# Substitutions in a nanobody against a Pseudoalteromonas DUF3019 protein

The target, a DUF3019 domain-containing protein from Pseudoalteromonas (possibly a single domain of it): MTMIKNIGLTLLAATTGLGCQLVTPVKLQVNGLEFENVGTSAMTNVQLKVGPAGNQVSCSLIEPQNSCGTGFPSKWYSGEDLTVNWQQDGRNYTQQLVLEYAQFDDSTKHYRVIVKLSSVGKINAEILPFTL

The starting binder, a 119-residue nanobody (VHH): QVQLQESGGGLVQPGGSLRLSCAASGFTVSNYLTYWVRQAPEKGLEWVSTIGSDGGNTYYKDSVKGRFTVSRDNAKNTLYLQMNSLKPEDAAQYYCARLRPGHNELDYRGQGTQVTVSS

Co-folded model of the target and the binder:
């Protein structure tokens, strides 16, 4: 009579050592956010929101050529849409952006995000490594 | 004139607690990203914690998370670092520092306060 079932028991010992392999998306570890007013007039109610229902941070007033430092709304950024709102010269501005961050995937480092806001309703973002 | 002055360091046993203070003058501390960093002998500066101007966003090096708490008293223009469950590896000179606006560097720090952890 064949011993086929005993072969399967040998293979089971090899499978008990396998860990769970999850594909973890690239995440940016963020420990700071700055809004920079690169325009020529004051900006008010400057806000950044992460995702449609996510946390937010804000600055009430940023004078021309000045900045306001906040925290980032979460420790990790995973590619969510960022919604930036502000008021300037009697207008309301809303802009969307997604950070391009794959080149900053060093798990031993923390990063800062700089959001530059202009008088023409445009935004730009930079990612900088945290430097001591 | 911008100044930062750290205080509250000292000698504690492992498992002990200290509260560091950082009195700021010449600027409003709540308008800046501010940092606690530390330096052990013959080592470089090491980031410990960050507090944002919104007061709600705080960040910690993983090895101190759950043991250290950064906070701010805006009326006193003062930052704090509450350090609990201190370990020998936490022994260092501790500095508070301010991020230079619009740049990726710290522009001011104090003279530091020494934390020593020994049995």
């Amino acid at each position: 009579m064949t011993m086929i079932k005993n072969i399967g028991l040998t293979l089971l010992a090899a499978t008990t050592g396998l860990g769970c392999q999850l594909v973890t998306p690239v995440k940016l570890q963020v420990n700071g956010l700055e809004f920079e007013n690169v325009g020529t007039s004051a900006m008010t109610n400057v806000q950044l929101k992460v995702g449609p229902a996510g946390n937010q941070v804000s600055c009430s007033l940023i004078e021309p050529q000045n900045s306001c430092g906040t925290g980032f709304p979460s420790k990790w950024y995973s590619g969510e849409d960022l919604t930036v709102n502000w008021q300037q010269d009697g207008r309301n501005y809303t802009q969307q952006l997604v950070l391009e961050y794959a080149q900053f995937d060093d798990s031993t480092k923390h990063y800062r995000v700089i959001v530059k806001l202009s008088s023409v309703g445009k935004i730009n973002a930079e990612i900088l490594p945290f430097t001591l | 004139q911008v100044q930062l002055q750290e205080s509250g360091g000292g000698l504690v046993q492992p498992g002990g607690s200290l509260r560091l203070s950082c009195a700021a003058s010449g600027f409003t501390v709540s308008n800046y990203l501010t940092y606690w960093v530390r330096q052990a002998p013959e080592k470089g500066l090491e980031w410990v914690s960050t507090i944002g101007s919104d007061g709600g966003n705080t960040y910690y090096k993983d090895s101190v998370k759950g043991r250290f708490t950064v906070s701010r008293d805006n009326a006193k223009n003062t930052l704090y670092l509450q350090m609990n469950s201190l370990k020998p590896e936490d022994a260092a000179q501790y500095y508070c520092a301010r991020l230079r606006p619009g740049h990726n560097e710290l522009d001011y720090r104090g003279q530091g306060t020494q934390v020593t952890v020994s049995s």

Numbering is sequential along each chain and follows no antibody scheme. The site spanned several target strands and their adjoining loops. At the start, the binder's CDR2 lay along target Gly69, Thr70 and Gly71, CDR1 reached target Gly32 and Phe130, and CDR3 met target Glu34, Arg112 and Leu128. In the binder's framework, Trp47 rested on target His110 and Phe130, while Asp62 formed a salt bridge with target Lys75.

All structures and binding changes here were computed, and none was checked by experiment. Each design was built on and compared with the best one so far, called the reference.

## 1. G52Q + P101H

The sequence containing G52Q + P101H was predicted to bind the target more loosely. Binder Gly52 in CDR2 had only grazed target Thr70 and Gly71, as Pro101 in CDR3 had grazed target Glu34 and Ser67. The variant could not be placed reliably, so its contacts were unknown. Glutamine may have needed more room than glycine left, but either substitution could have been responsible.

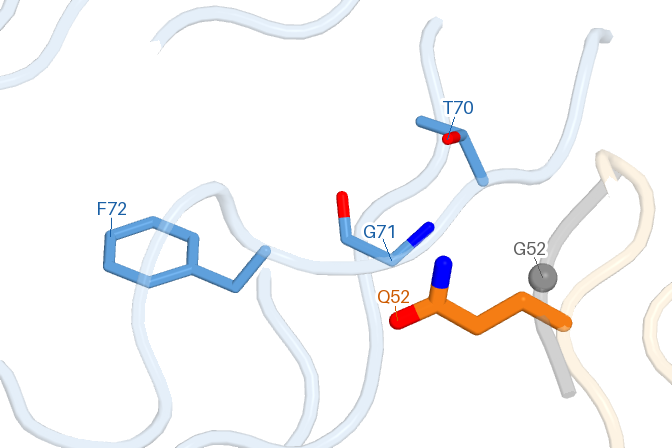
G52Q beside target Thr70, Gly71 and Phe72, with the old side chain gray, the new one orange and target residues blue. Dashes in these pictures mark polar contacts in a single prediction; a bond that most other predictions lack is treated as absent in the text.

## 2. Y35M + G102N + N104W

For the Y35M + G102N + N104W variant, predicted affinity declined. Binder Tyr35 in CDR1 had leaned on target Phe130. In CDR3, the Gly102 backbone had hydrogen-bonded to target Glu34, and Asn104 to target Thr131 and the Pro129 backbone. No dependable pose emerged. Losing an aromatic pairing and replacing a small polar amide with a bulky indole were both plausible costs.

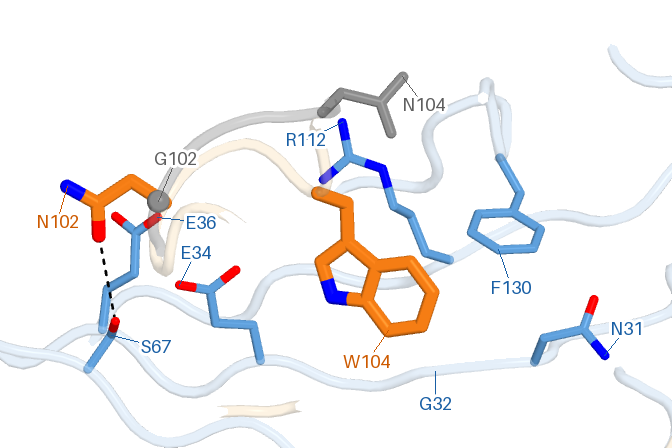
N104W and G102N, with target residues including Glu34, Arg112 and Phe130.

## 3. S53F + L106G

Judged against the reference, the S53F + L106G variant had a looser modelled hold. Binder Ser53 in CDR2 had hydrogen-bonded to the backbone of target Gly69, while Leu106 in CDR3 had only brushed target Leu132. The new binding mode was uncertain, but a phenyl ring has no hydroxyl to offer and may have fitted poorly so near the target's main chain.

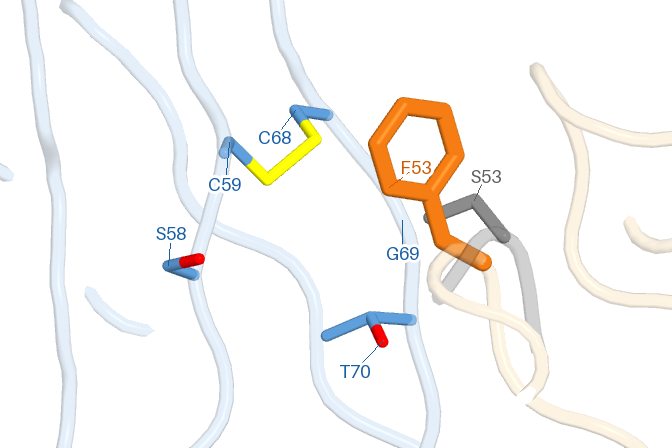
S53F near target Cys59, Cys68, Gly69 and Thr70.

## 4. P101G + H103S + N104D

Of the reference and the P101G + H103S + N104D variant, the better predicted binder was the reference. Within CDR3, the His103 backbone had bonded to target Arg112, and Asn104 to the backbone of target Pro129. An aspartate side chain normally cannot donate a hydrogen bond to a carbonyl, which may have mattered. With no trustworthy pose and three simultaneous changes, the cause stayed open.

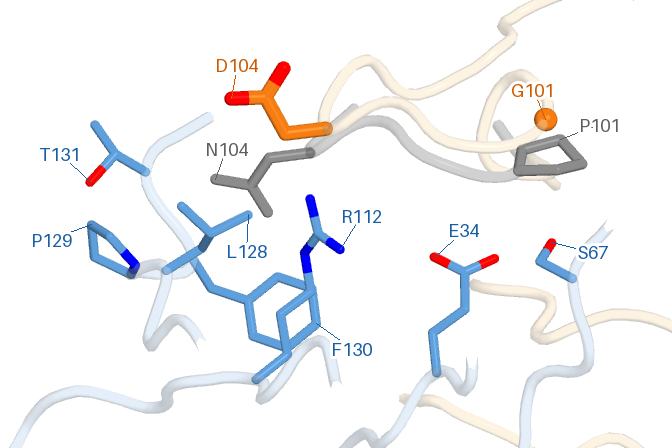
N104D and P101G, with target Glu34, Arg112 and Leu128 through Thr131.

## 5. L33I + D54K

The sequence containing L33I + D54K was computed to bind less tightly. Binder Leu33 in CDR1 had sat against target Gly32, Gly69 and Thr70, and Asp54 in CDR2 had lightly touched target Val57. The variant found no convincing placement. Isoleucine branches closer to the backbone, perhaps awkwardly for this glycine-rich patch, while lysine reversed a charge. The starting design remained the reference.

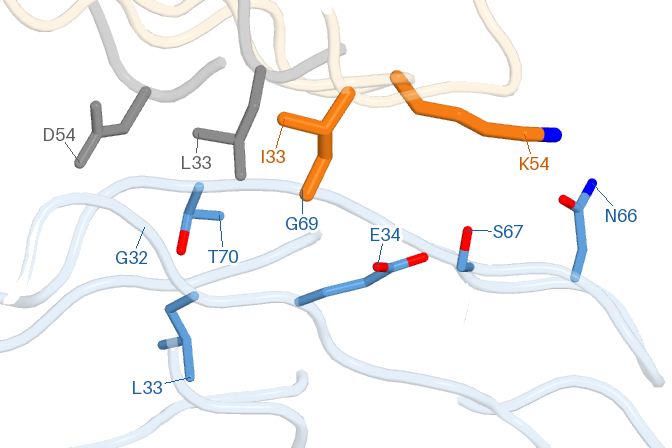
L33I and D54K, with target residues including Gly32, Gly69 and Thr70.

## 6. Y32S + G102W

For the Y32S + G102W variant, predicted affinity improved. Binder position 32 in CDR1 made no lasting target contact as either residue. In CDR3, Trp102 made none either, and the glycine's backbone bond to target Glu34 was gone.

The gains lay elsewhere. Binder Leu106 met target Phe130, binder Tyr108 met target Leu132, and binder Trp47 exchanged target Phe130 for target Asn31. That suggested an indirect effect, since the substituted residues' own contacts did not explain the result. Both substitutions were carried forward.

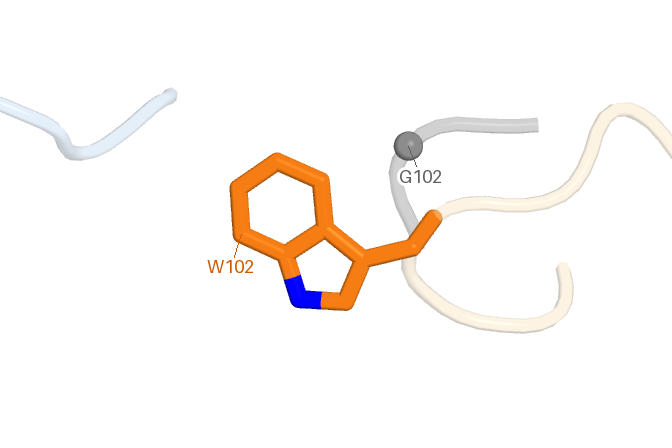
G102W, with the old binder laid onto the new pose and no target residue near enough to draw.

## 7. D54I + N104Q

Against the new reference, the D54I + N104Q variant's predicted hold was far looser. Binder Asp54 had by now been touching target Cys59 and hydrogen-bonding to Ser60, while binder Asn104 had bonded to target Arg112 and the Pro129 backbone. No reliable complex was obtained. Isoleucine's side chain cannot hydrogen-bond, and glutamine's extra methylene may have pushed its amide out of register.

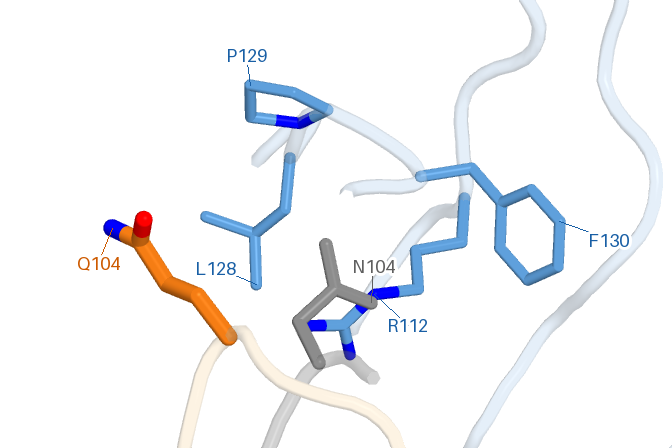
N104Q among target Arg112, Leu128, Pro129 and Phe130.

## 8. S53R + Y108W

Between the reference and the S53R + Y108W variant, the prediction favored the reference by a wide margin. Both substitutions enlarged contacting binder residues: Ser53 at the backbone of target Gly69, and Tyr108 of CDR3 against target Leu132. The variant's pose was unresolved, though a long, charged arginine seemed a poor match for serine's close-range bonding.

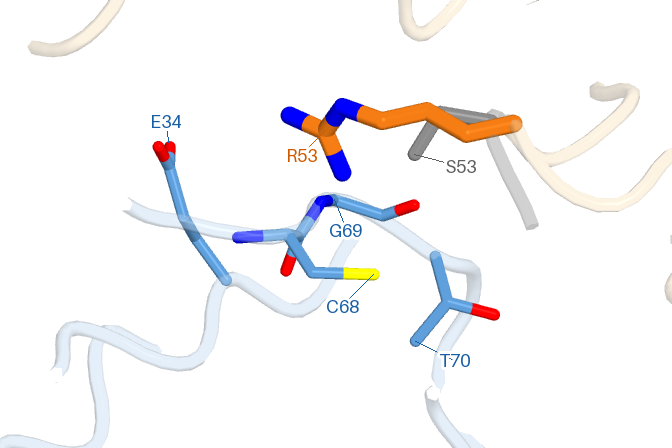
S53R laid onto the earlier design's pose, near target Glu34, Cys68, Gly69 and Thr70.

## 9. Y35V + L99V + Y108L

The sequence containing Y35V + L99V + Y108L was predicted to bind much more loosely. Each substitution shrank a binder side chain that had rested on the target: Tyr35 on Phe130, Leu99 of CDR3 on Arg112, and Tyr108 on Leu132. New contacts could not be assigned. One possibility was that valine at position 35 fell short of the target's phenyl ring.

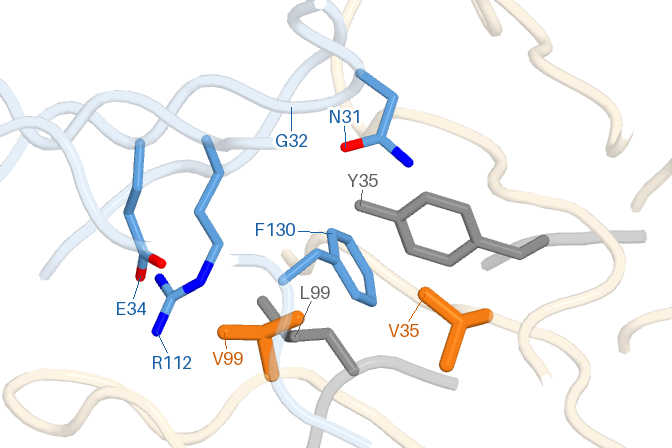
Y35V and L99V, with target residues including Glu34, Arg112 and Phe130.

## 10. Y35A + Y108L

For the Y35A + Y108L variant, computed affinity fell sharply. Binder Leu99 was intact this time, so replacing the two tyrosines facing target Phe130 and Leu132 was enough for a large loss. The model again settled on no clear pose. Lost aromatic packing was a reasonable inference, but the two positions' shares could not be separated.

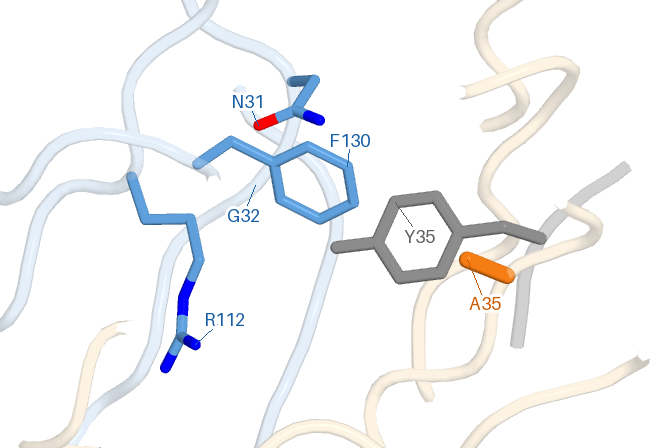
Y35A near target Asn31, Gly32, Arg112 and Phe130.

## 11. N31A + L99S + L106G

Judged against the reference, the N31A + L99S + L106G variant had a firmer predicted hold. Where binder Leu99 had simply lain against target Arg112, Ser99 hydrogen-bonded to both Arg112 and Glu34. A small hydroxyl plausibly suited that charged pair better than a hydrocarbon did. In CDR1, Ala31 skimmed target Ser67, whereas the asparagine had lacked a regular partner. Binder Gly106 gave up the leucine's contacts with target Phe130 and Leu132.

The pose also shifted. Binder Arg100 gained a salt bridge to target Glu36, binder Trp47 regained target Phe130, and binder Asn104 lost its contacts. No single substitution could take the credit, and all three were kept.

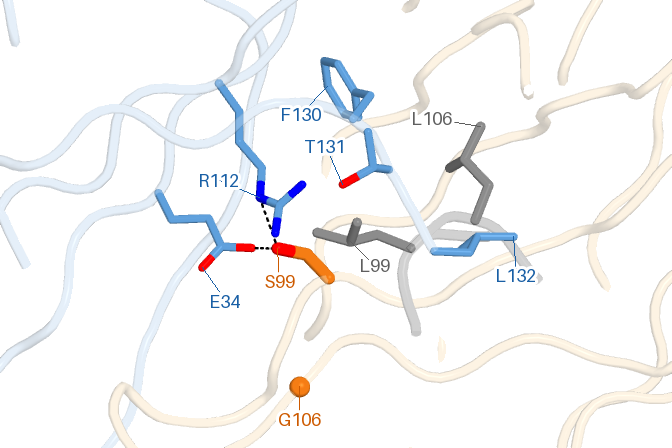
L99S and L106G, with target Glu34, Arg112 and Phe130 through Leu132.

## 12. W102G + H103R

Of the reference and the W102G + H103R variant, the reference was the better modelled binder. In the shifted pose, binder Trp102 had covered target Glu36, Val38, Gln65 and Asn66, and binder His103 had touched target Lys116. Neither replacement kept a stable contact, and binder Arg100 lost its salt bridge to target Glu36. Removing the broad indole probably cost packing, and arginine may have been unwelcome near a lysine.

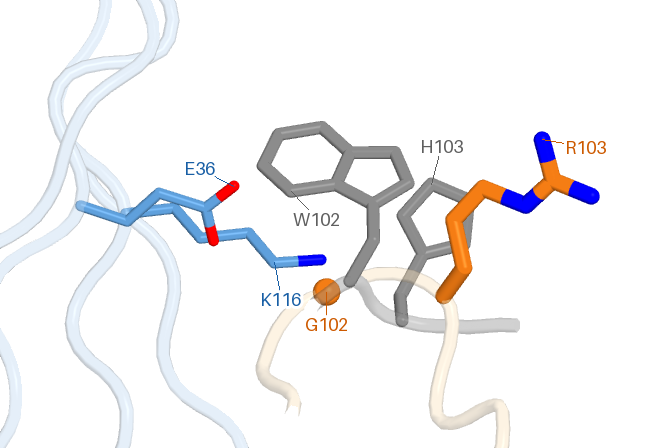
W102G and H103R near target Glu36 and Lys116, with the old binder laid onto the new pose.

## 13. D54L + H103D

The sequence containing D54L + H103D was expected to bind far more loosely. Binder Asp54 had nestled against target Cys59 and Cys68 and bonded to Ser60 and the Gly69 backbone. Leucine has a similar shape but no polar group, so lost hydrogen bonding was a candidate cause. Without a credible pose, it was unclear whether binder Asp103 stayed near target Lys116.

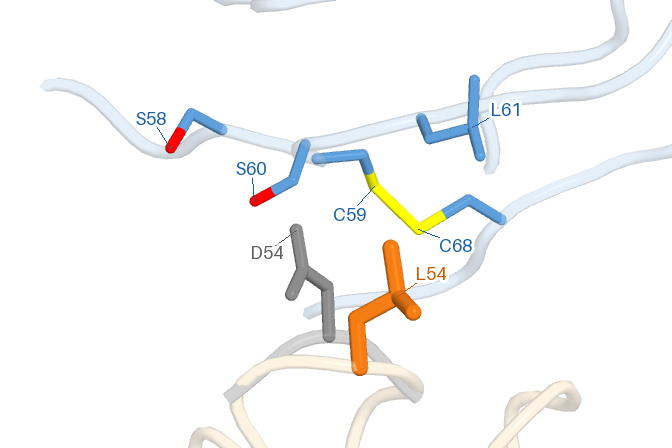
D54L laid onto the earlier design's pose, beside target Ser58 through Leu61 and Cys68.

## 14. Y35F + Y59E

For the Y35F + Y59E variant, predicted affinity rose. Binder Phe35 stayed against target Phe130, suggesting that this contact needed only the ring. In CDR2, Tyr59 had lain on target Gly71, whereas Glu59 met target Asn31, a polar neighbor suited to a carboxylate.

Nearby, binder Leu33 traded target Glu34 and Thr70 for Gly32 and Arg112. Binder Ser53 added target Cys68, and binder Asp54 left target Cys59. Both substitutions entered the reference, their separate effects unknown.

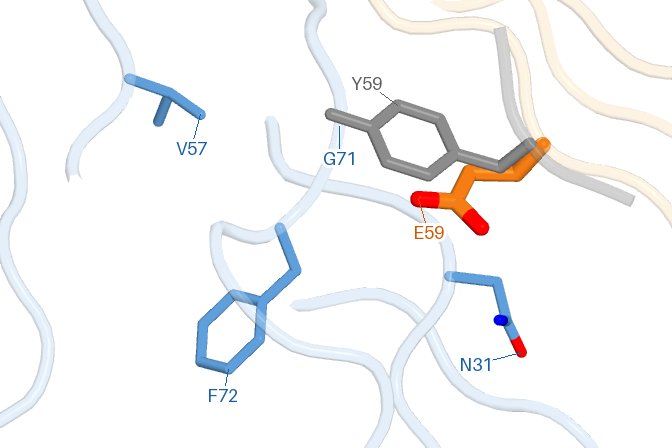
Y59E among target Asn31, Val57, Gly71 and Phe72.

## 15. S53Y + E59W

Compared with the reference, the S53Y + E59W variant's computed hold was much looser. Binder Tyr53 kept the main-chain bond to target Gly69 and reached Cys59, but lost serine's side-chain bond to the Gly69 backbone. Binder Trp59 left target Asn31 for Thr70 and Gly71, and binder Asn57 no longer lay against Thr70. The added bulk apparently did not repay the contacts it replaced.

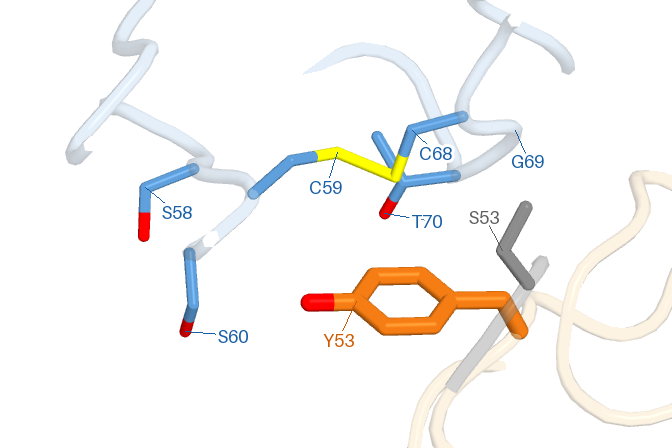
S53Y beside target Ser58 through Ser60 and Cys68 through Thr70.

## 16. L33N + S53Y + N57Q

Of the reference and the L33N + S53Y + N57Q variant, the reference was by far the stronger predicted binder. Binder Leu33 had fitted against target Gly32, Gly69 and Arg112, and Asn57 in CDR2 had hydrogen-bonded to target Thr70. The variant had no well-defined pose. Making position 33 polar or lengthening 57 could each have hurt, and Ser53's small side chain was again missing from beside target Gly69.

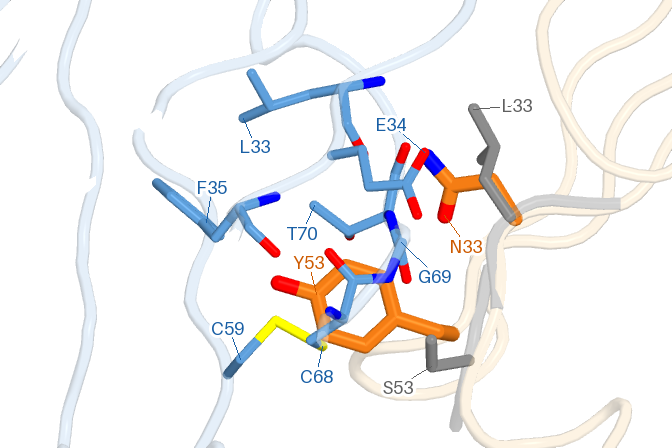
L33N and S53Y laid onto the earlier design's pose, with target residues including Glu34, Cys68 and Gly69.

## 17. F35G + E59S

The sequence containing F35G + E59S was predicted to bind far less tightly. Glycine removed the binder ring that had met target Phe130, and serine shortened the side chain that had reached target Asn31. Although no secure placement was found, the result matched the other designs lacking an aromatic residue at binder position 35.

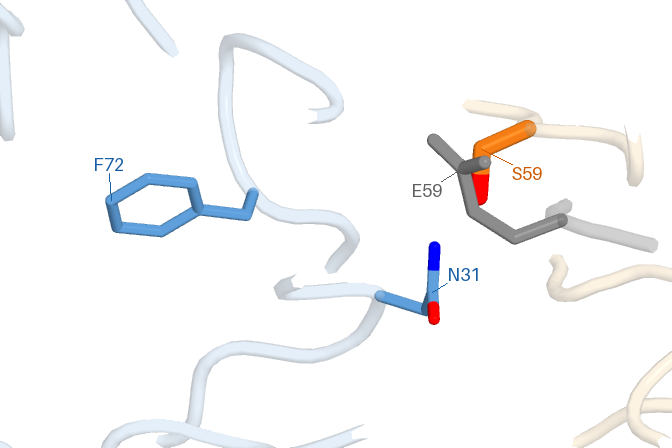
E59S near target Asn31 and Phe72.

## 18. P101G

For the P101G variant, predicted affinity improved. This CDR3 position only grazed target Glu36, before and after. Elsewhere, the backbone of binder Ala31 gained a hydrogen bond to target Ser67, and binder Leu33 regained target Glu34. Binder Ser99, Trp102 and His103 lost contacts with target Arg112, Val38 and Lys116, respectively.

Replacing rigid proline with flexible glycine may have let the loops settle differently. The same substitution had been part of the losing design 4, with other partners and on an earlier background. Here it stood alone, and it was kept.

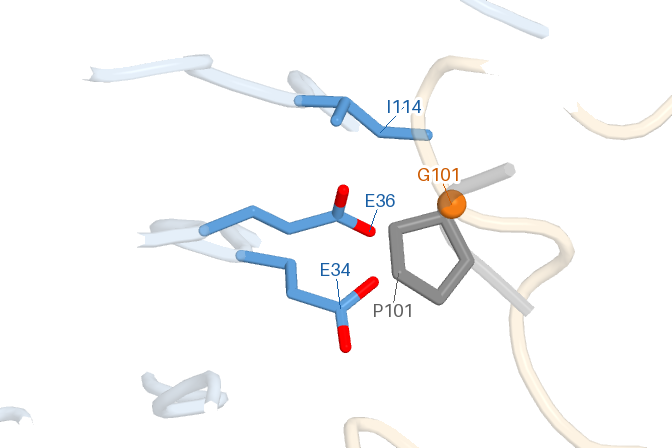
P101G with target Glu34, Glu36 and Ile114.

## The resulting design and what the target favors

Design 18 was the best overall, carrying N31A + Y32S + Y35F + Y59E + L99S + P101G + G102W + L106G. It was predicted to bind far better than the start, with moderate confidence in the modelled interface.

Its sequence: QVQLQESGGGLVQPGGSLRLSCAASGFTVSASLTFWVRQAPEKGLEWVSTIGSDGGNTEYKDSVKGRFTVSRDNAKNTLYLQMNSLKPEDAAQYYCARSRGWHNEGDYRGQGTQVTVSS

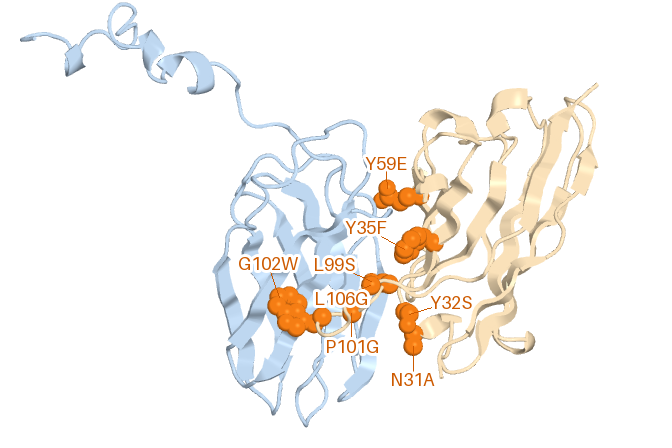
The whole final complex, with the target pale blue, the binder pale orange and side chains that differ from the start as orange spheres.

The predictions favored aromatic packing around target Phe130, supplied by binder Phe35 and Trp47. Along target Cys68 to Thr70, they favored small polar CDR2 residues, with Ser53 bonding to the Gly69 backbone and Asn57 to Thr70. Binder Leu33 provided a nonpolar surface against target Gly32 and Gly69.

Around that core, the favored design matched polar groups: binder Glu59 hydrogen-bonded to target Asn31, and binder Ser99 to target Glu34. Binder Asp62, Arg100 and Asp107 formed salt bridges with target Lys75, Glu126 and Arg112, respectively, though these positions were never varied. In CDR3, the preferred combination put a flexible Gly101 beside Trp102, whose backbone bonded to target Glu36.

The predictions argued against nonaromatic residues at binder position 35, bulky ones at 53, and replacing Leu33 or Asp54, although Asp54 had no steady contact in the final model. Each of these warnings came from combined substitutions, so the best supported were those that recurred most: keep a ring at 35, and keep 53 small and able to hydrogen-bond.